# Editing a minibinder against homoserine O-acetyltransferase

The target, homoserine O-acetyltransferase: MTTTSRPPTTSHAWRDGDPAGNRQFVELGAVELERGGVLPGVRVAYESWGQLNAAGDNAILVEHALTGDSHVVGEAGPGHPTPGWWDGLIGPGRPLDTTRFFVVAANVLGGCQGTTGPASAAPDGVPWGSRFPFVTVRDQVQTEALLADALGIARWRLVLGGSMGGMRVLEWAVTHPERVATAIVLASTAYATAEQIAWCQAQLLAIRSDAQFRGGDYYDAPAGPEAGLGIARRIAHITYRSELELHERFGRAPQGIEDPLGGHGRYAVESYLDHHAGKLGGRFDANSYVVLTEAMNSHDVARGRGGIASALAKVTAELVVVAVDSDRLYPPRLSDEIVAAVPGAQLHTVHSVYGHDGFLIELEQVGAIVAGVLGTPA

The starting binder: MSLYQRFVAFLRRWRARNGDTDQSDDISLTPDALFEEILRDASEEFSQQEANKLRRIKNASDFT

The two are predicted to dock like this:
């Protein structure tokens, strides 16, 4: 007697047959895309905590950043190679208090942790790969709106997230103002800036120039583009932390007993970058990195809306914008711009030496802001 | 002295006491199981809130 087993793959994407963990799934079917065409067979993976109330007015949407997923809190385990990425924020007596609120987090359209993305099977049973269409932040928000419909959520009490997640939060508030009571946009922007696009170009070139990328069709090849993805991740890591932190943490120290003078070893900061590059390569799909990076580059609330002021005038949600003072990827100026365009918007500053990553590291400050918005314990 | 600097100082004392000859001071390179053992041994010097922040300093970039 024999059983059918899955063919091996050169992707670290979650795929059918892997342990579900805490994932729940909704089949959305065909989804129309901003750039035209239809993506068939869309499935969303999400996690939830708490219960939707009878009035349907206690739902909260949490938006993950580029390499996040639906596992916002919880232990690592089967189906979840990493512990929750905002651990401590959600739960009984936490700022997102599950005795009062129904909290939802979905893996983003184009991601690799259970929602339809380039590693997903196309209708012919073969991974999408290079055939996966261009998706925008607006497509991602539309997919989440369809998820909300399937879950019976007419209006979010709160939508919050940082970085790429903050882009989706702001797009929600502009595109679906009647569906969002409060929005918290952390460490983010109303549009991808020239500098952000430039950093992304270097990362995309690193991945696309890797011979093992094979134009995006590497899933049945002996090796995937881990080298190119690793270079992209090193570049990204430089942008996530402040110069002062890198200076104080690493200085000019060699790695252990290695000797970089003369080219025979590494500096400590190089070993740090090597480590994080290798970590991502073991858990993330290179095509999803490309798809999501291009979606971030597409981010522009003003597109088709008569400019930034006209677009942001559509926001009716209570808008809370949070900057991290040392953020050099999404500098505080970008948060100032949003606040200036939305009457009554609040600005909070998280103080941190950790740069862009401060929105994840400074949990106490972020939690206090969230608790203040919801009237929950800090 | 920053939280990170305080932890590096503790780590150096811990290594001396436990005979660990690894010369890396970077918490990212410490395997998670060993890092948790070190944090447990540091409990009189670091609050639970401080230990949680050290965990985030170590791993938050995985999710950015």
């Amino acid at each position: 007697m024999t059983t059918t087993s899955r063919p091996p793959t050169t992707s670290h994407a979650w795929r059918d047959g892997d342990p579900a963990g805490n994932r729940q799934f909704v089949e959305l079917g065909a989804v129309e895309l901003e750039r035209g065409g239809v993506l068939p067979g869309v499935r969303v993976a999400y996690e939830s905590w708490g219960q939707l109330n009878a009035a349907g007015d206690n739902a909260i949407l949490v938006e993950h950043a580029l390499t996040g997923d639906s596992h916002v809190v919880g232990e690592a385990g089967p189906g979840h190679p990493t512990p929750g990425w905002w651990d401590g924020l959600i739960g009984p007596g936490r700022p997102l208090d599950t005795t009062r609120f129904f909290v939802v987090a979905a893996n983003v359209l184009g991601g690799c942790q259970g929602t339809t993305g380039p590693a997903s099977a196309a209708p012919d049973g073969v991974p999408w790969g290079s055939r996966f269409p261009f998706v925008t932040v607006r497509d991602q928000v539309q997919t989440e709106a369809l998820l909300a419909d399937a879950l019976g959520i007419a209006r979010w009490r709160l939508v919050l997230g940082g970085s790429m997640g903050g882009m989706r939060v702001l797009e929600w508030a502009v595109t679906h103002p009647e569906r969002v009571a409060t929005a918290i946009v952390l460490a983010s922007t109303a549009y991808a800036t020239a500098e952000q696009i430039a950093w992304c170009q270097a990362q995309l070139l690193a991945i696309r120039s890797d011979a093992q990328f094979r134009g995006g069709d590497y899933y049945d090849a002996p090796a995937g583009p881990e080298a190119g993805l690793g270079i992209a991740r090193r570049i990204a890591h430089i942008t996530y932390r402040s110069e002062l932190e890198l200076h104080e943490r690493f200085g000019r120290a060699p790695q252990g007993i290695e000797d970089p003078l003369g080219g025979h070893g590494r500096y400590a900061v190089e070993s740090y970058l090597d480590h994080h590059a290798g970590k991502l390569g073991g858990r993330f799909d290179a095509n999803s990195y490309v798809v999501l990076t291009e979606a971030m580059n597409s981010h522009d609330v003003a597109r088709g809306r008569g400019g930034i002021a006209s677009a942001l005038a559509k926001v009716t949600a209570e808008l809370v914008v949070v900057a991290v003072d040392s953020d050099r990827l999404y500098p505080p100026r970008l948060s100032d711009e949003i606040v200036a365009a939305v009457p009554g918007a609040q600005l909070h500053t998280v103080h941190s030496v950790y740069g862009h990553d401060g929105f994840l590291i400074e949990l106490e400050q972020v939690g206090a802001i969230v608790a203040g918005v919801l009237g929950t314990p800090a | 002295m920053s939280l990170y600097q305080r932890f590096v100082a503790f780590l150096r004392r811990w290594r001396a006491r436990n005979g660990d000859t690894d010369q890396s001071d970077d918490i990212s390179l410490t395997p998670d199981a060993l890092f948790e053992e070190i944090l447990r041994d540091a409990s009189e010097e670091f609050s639970q809130q401080e230990a949680n922040k050290l965990r985030r300093i170590k791993n938050a970039s995985d999710f950015t």

All structures and binding outcomes here are computed, not measured.

## L34Q/F35L/N52G

Q: What does L34Q/F35L/N52G do to binding?

A: It strengthens predicted binding, and this mutant becomes the parent sequence. Binder positions 34 and 35 in helix 2 and 52 in helix 3 have no lasting contact with the target, before or after. The binder's K58 now lies near the target's K279, but both are positive, so the contacts don't explain the gain.

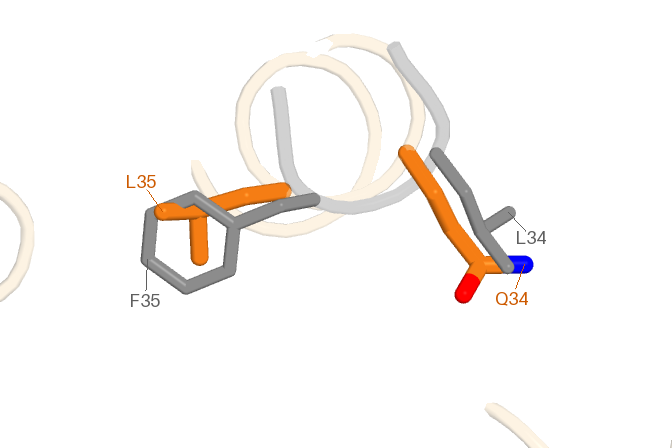
The binder edits L34Q/F35L, with old side chains gray and new ones orange; target residues, blue in close-ups, are too distant to appear. The close-ups each come from a single predicted structure, whose polar contacts are dashed; the text goes by what most predictions agree on, which may be fewer bonds.

## K53R/R56E/D62S

Q: Were the binder to carry K53R/R56E/D62S, how would it fare against the parent sequence?

A: Likely far worse, so the edits are dropped. In the parent sequence, helix 3 residues K53, R56 and D62 form salt bridges with the target's E362, E364 and K279, respectively. The mutant cannot be placed reliably on the target, so its contacts are unknown. Reversing the charge at 56 and removing it at 62 plausibly spoils the pairing.

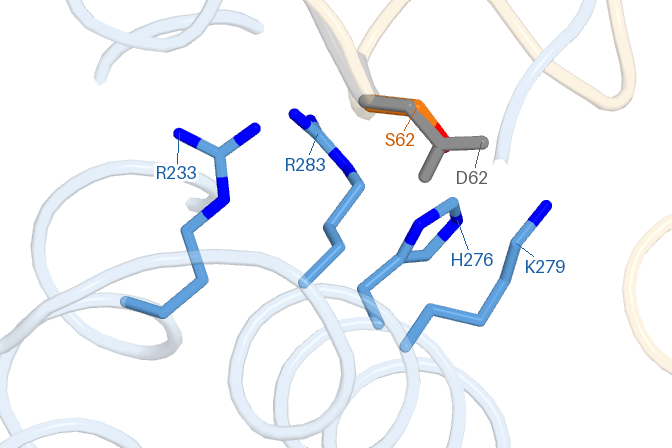
The binder edit D62S with target residues R233, H276, K279 and R283.

## I57L/F63R/T64K

Q: If I57L/F63R/T64K went into the binder, would the complex be more or less stable?

A: Much less stable, by prediction. At the end of helix 3, the binder's F63 rests against the target's G68, T82 and W85, whereas arginine lies against P83, G84 and W85. Lysine in place of the terminal T64 loses hydrogen bonds to target T67, Y240 and D357, and binder L57 lacks the backbone bond to target R241. Long, charged side chains seem to unseat the binder's tip.

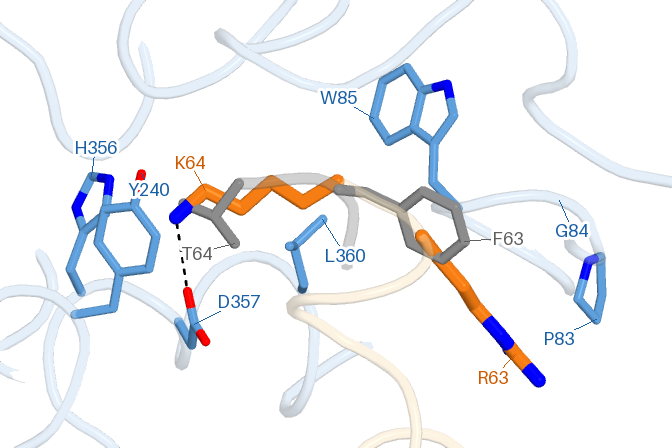
The binder edits F63R/T64K with target residues including W85, Y240, H356 and D357.

## Q49N/R56Y/F63L

Q: In which direction does Q49N/R56Y/F63L push binding?

A: Sharply downward, in the prediction. These helix 3 edits leave no trustworthy model of the complex. Tyrosine cannot reproduce the salt bridge from binder R56 to target E364, and leucine offers target W85 no aromatic ring. Either could matter, as could shortening binder Q49, which also leans on E364.

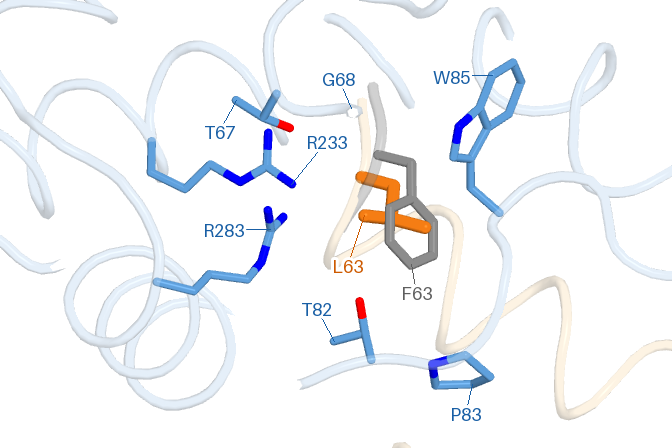
The binder edit F63L with target residues including G68, T82 and W85.

## S28N/Q49R/F63L

Q: Should S28N/Q49R/F63L bind worse than the parent sequence?

A: Yes, it is predicted to bind far worse. In the binder's loop, N28 keeps serine's hydrogen bonds to target R249, H275 and H276, while R49 in helix 3 only grazes target E364. Binder L63 retains target W85 but loses G68 and T82, and neighbouring T64 loses backbone bonds to target T67 and Y240. The phenyl ring may help hold the terminus in place, though F63L is never tested alone.

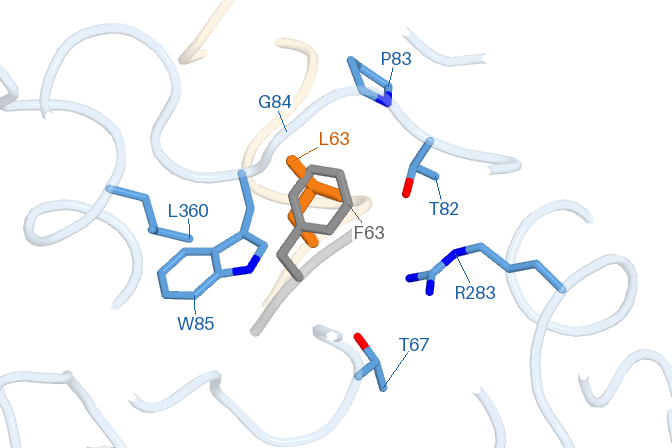
The binder edit F63L with target residues including T67, T82, P83 and W85.

## D22S/T30I/A42G

Q: What does D22S/T30I/A42G do to binding?

A: It improves computed binding, and these edits join L34Q/F35L/N52G in the parent sequence. Binder loop positions 22 and 30 and helix 2 position 42 make no persistent target contact in either version. An effect on the binder's own shape is possible, but the contacts offer no explanation.

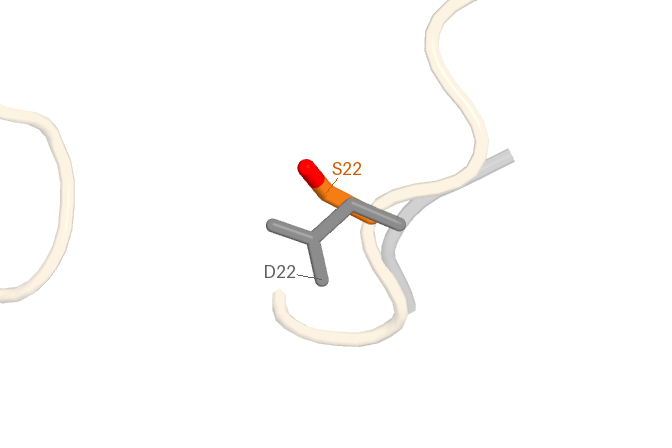
The binder edit D22S, with no target residue near enough to draw.

## Q23N/R56L/S61A

Q: How would a binder carrying Q23N/R56L/S61A fare relative to the parent sequence?

A: Likely worse, so the parent sequence stays. Binder L56 preserves the nonpolar contact with target I361 and L363, but gives up arginine's salt bridge to E364 and hydrogen bond to the I361 backbone. Binder A61 lacks the hydroxyl that bonds to target H237, R241 and D357. These polar losses probably matter more than the shift of loop residue 23 from target I257 to G256.

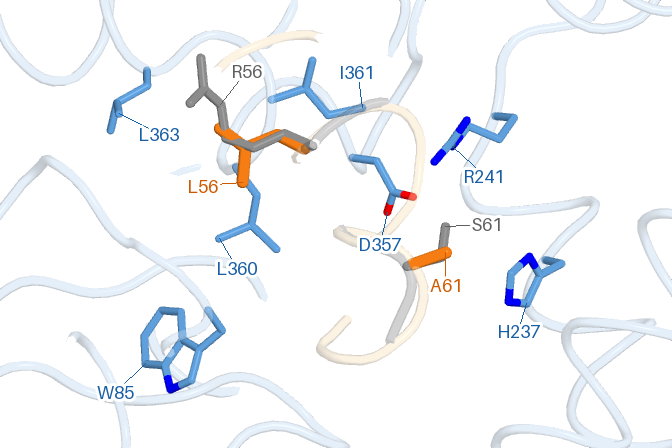
The binder edits R56L/S61A with target residues including H237, R241, D357, I361 and L363.

## Q23E/S28D/I57L

Q: With Q23E/S28D/I57L in the binder, would the complex be more or less stable?

A: Less stable, as modelled. Binder D28 gains a salt bridge to target R249, and L57 keeps isoleucine's contacts, but E23 merely brushes target G256 and I257. Elsewhere, binder D26 parts from target F250, and binder S61 loses its bonds to target R241 and D357. The new charge pair apparently cannot repay these losses.

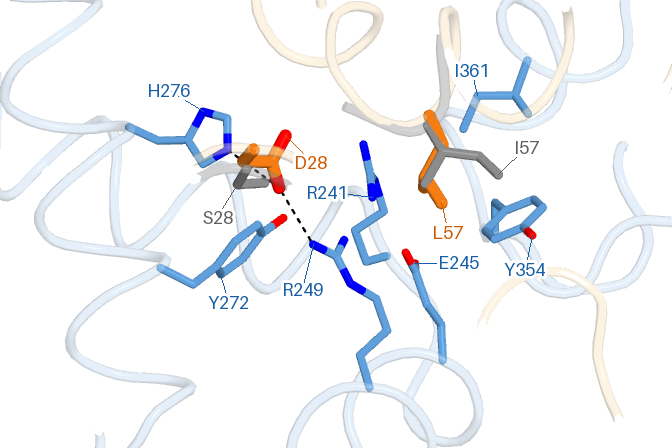
The binder edits S28D/I57L with target residues including R241, R249, H276 and Y354.

## R56Q/S61D/F63M

Q: Which way does R56Q/S61D/F63M push binding?

A: Predicted binding goes down. Binder Q56 bonds to the target backbone at W85 and L360 but forfeits the E364 salt bridge. Binder D61 pairs with target R241, yet also sits near the negative D357, so a neutral hydroxyl may better suit this site of mixed charge. Binder M63 reaches target G68 and W85 but not T82.

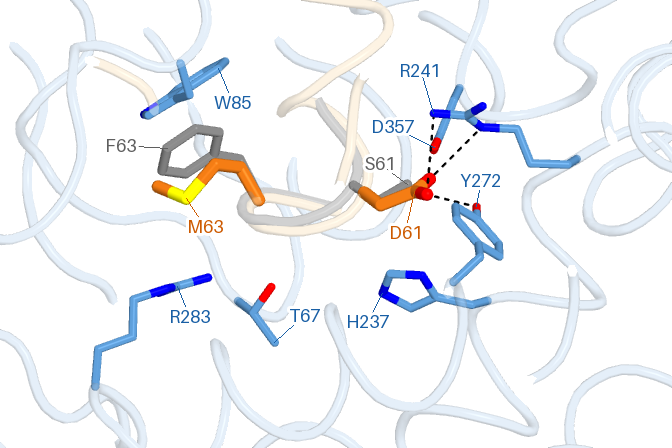
The binder edits S61D/F63M with target residues including W85, H237, R241 and D357.

## D26F/I57V/D62F

Q: Should we expect D26F/I57V/D62F to bind worse than the parent sequence?

A: Yes, much weaker binding is expected. Binder D26 in the loop and D62 in helix 3 form salt bridges to target R249 and K279. The phenylalanines still touch the target, at F250 and A268 for position 26 and K279 for position 62, but cannot pair with a charge. Since binder V57 keeps isoleucine's contacts, the lost bridges are the likelier cause.

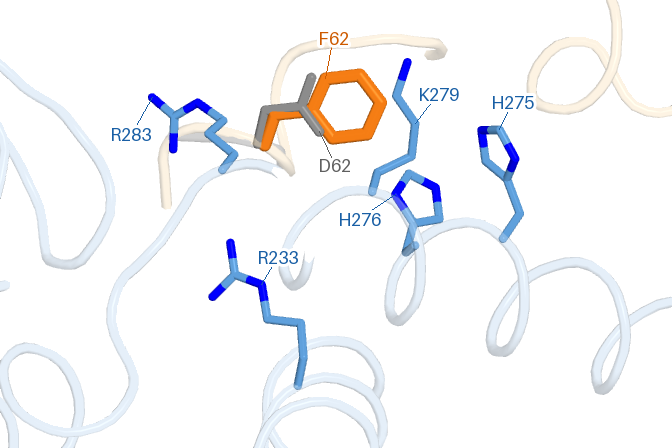
The binder edit D62F with target residues including H276, K279 and R283.

## Y4E/I57Q/T64M

Q: What effect does Y4E/I57Q/T64M have on binding?

A: It weakens modelled binding. Binder position 4, in helix 1, trades target R249 for Y354, while Q57 retains the existing contacts. Binder M64 spreads onto target F359 and L360 but loses threonine's hydrogen bond to D357, and binder S61 lets go of target R241. Extra nonpolar contact seems not to compensate.

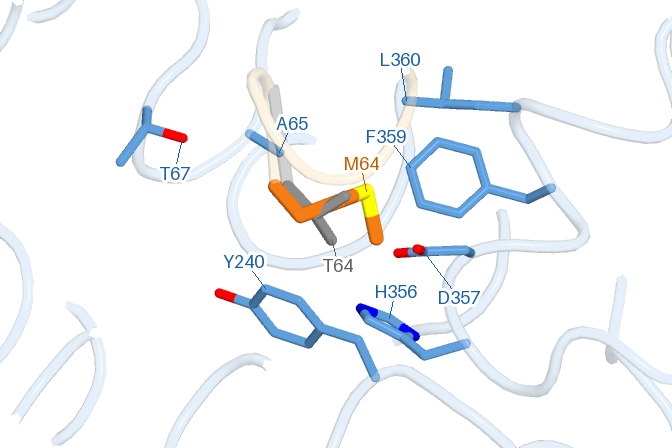
The binder edit T64M with target residues including Y240, D357, F359 and L360.

## D62S/F63I/T64V

Q: Were the binder to carry D62S/F63I/T64V, how would it compare with the parent sequence?

A: It would likely do worse. Binder S62 exchanges the salt bridge with target K279 for a hydrogen bond to H276, and binder I63 touches only target W85. Valine at 64 resembles threonine without its hydroxyl, and loses both the bond to target D357 and a backbone bond to Y240. Shape alone may be insufficient there.

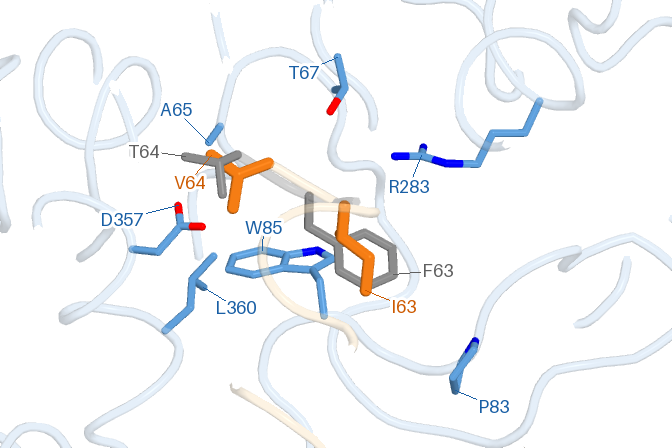
The binder edits F63I/T64V with target residues including T67, W85, D357 and L360.

## D26S/A60L/F63N

Q: If D26S/A60L/F63N went in, would the complex gain or lose stability?

A: It is predicted to lose a great deal. Binder S26 gives up the salt bridge to target R249 and scarcely reaches F250. In helix 3, L60 keeps alanine's contacts with target L360 and I361 but brings a greasy side chain against the charged D357. Binder N63 gains a backbone bond to target G68 while losing T82. Any of the three could contribute.

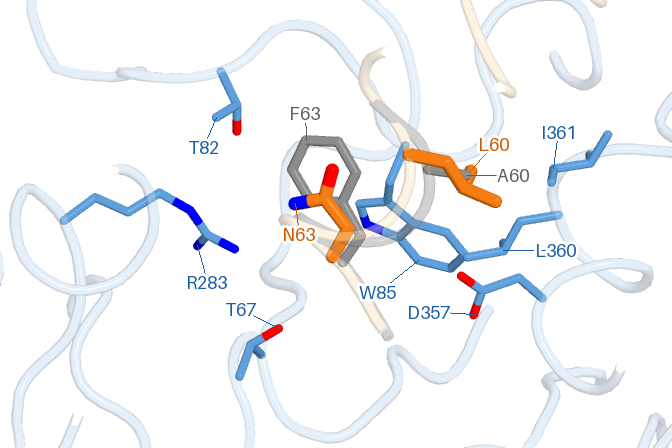
The binder edits A60L/F63N with target residues including T82, W85, D357, L360 and I361.

## The resulting design: D22S/T30I/L34Q/F35L/A42G/N52G

The best design overall is predicted to bind far better than the start, with a confidently modelled interface.

Its sequence: MSLYQRFVAFLRRWRARNGDTSQSDDISLIPDAQLEEILRDGSEEFSQQEAGKLRRIKNASDFT

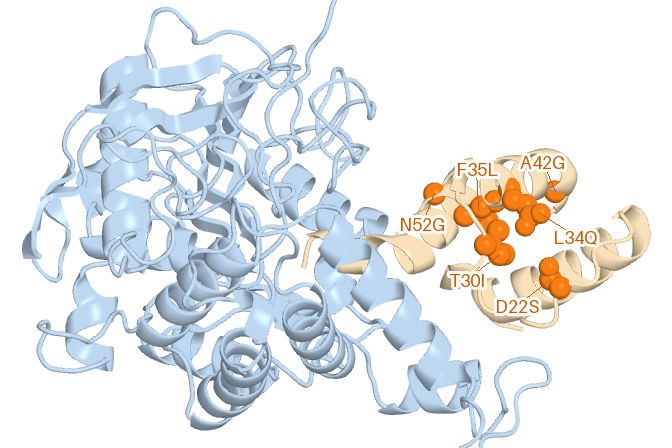
The whole final complex, with the target pale blue, the binder pale orange and side chains that differ from the start as orange spheres.

## What this target wants

The predictions favor keeping the interface side chains of binder helix 3, the terminal residue and the loop around positions 26 to 28. Because edits came in groups, each position's preference is an inference.

They favor complementary charges: binder D26, K53, R56 and D62 opposite target R249, E362, E364 and K279. They favor small hydroxyl side chains at binder 28, facing target R249 and H276, and at 61 and 64, both bonding to target D357. For nonpolar contact, they favor a small binder A60 against target L360 and I361, binder I57 against target Y354, and an aromatic binder F63 against target G68, T82 and W85.

They disfavor removing salt bridges, replacing those hydroxyls with charged or greasy groups, and giving up the ring at 63. The predicted gains all come from edits at positions without steady target contact.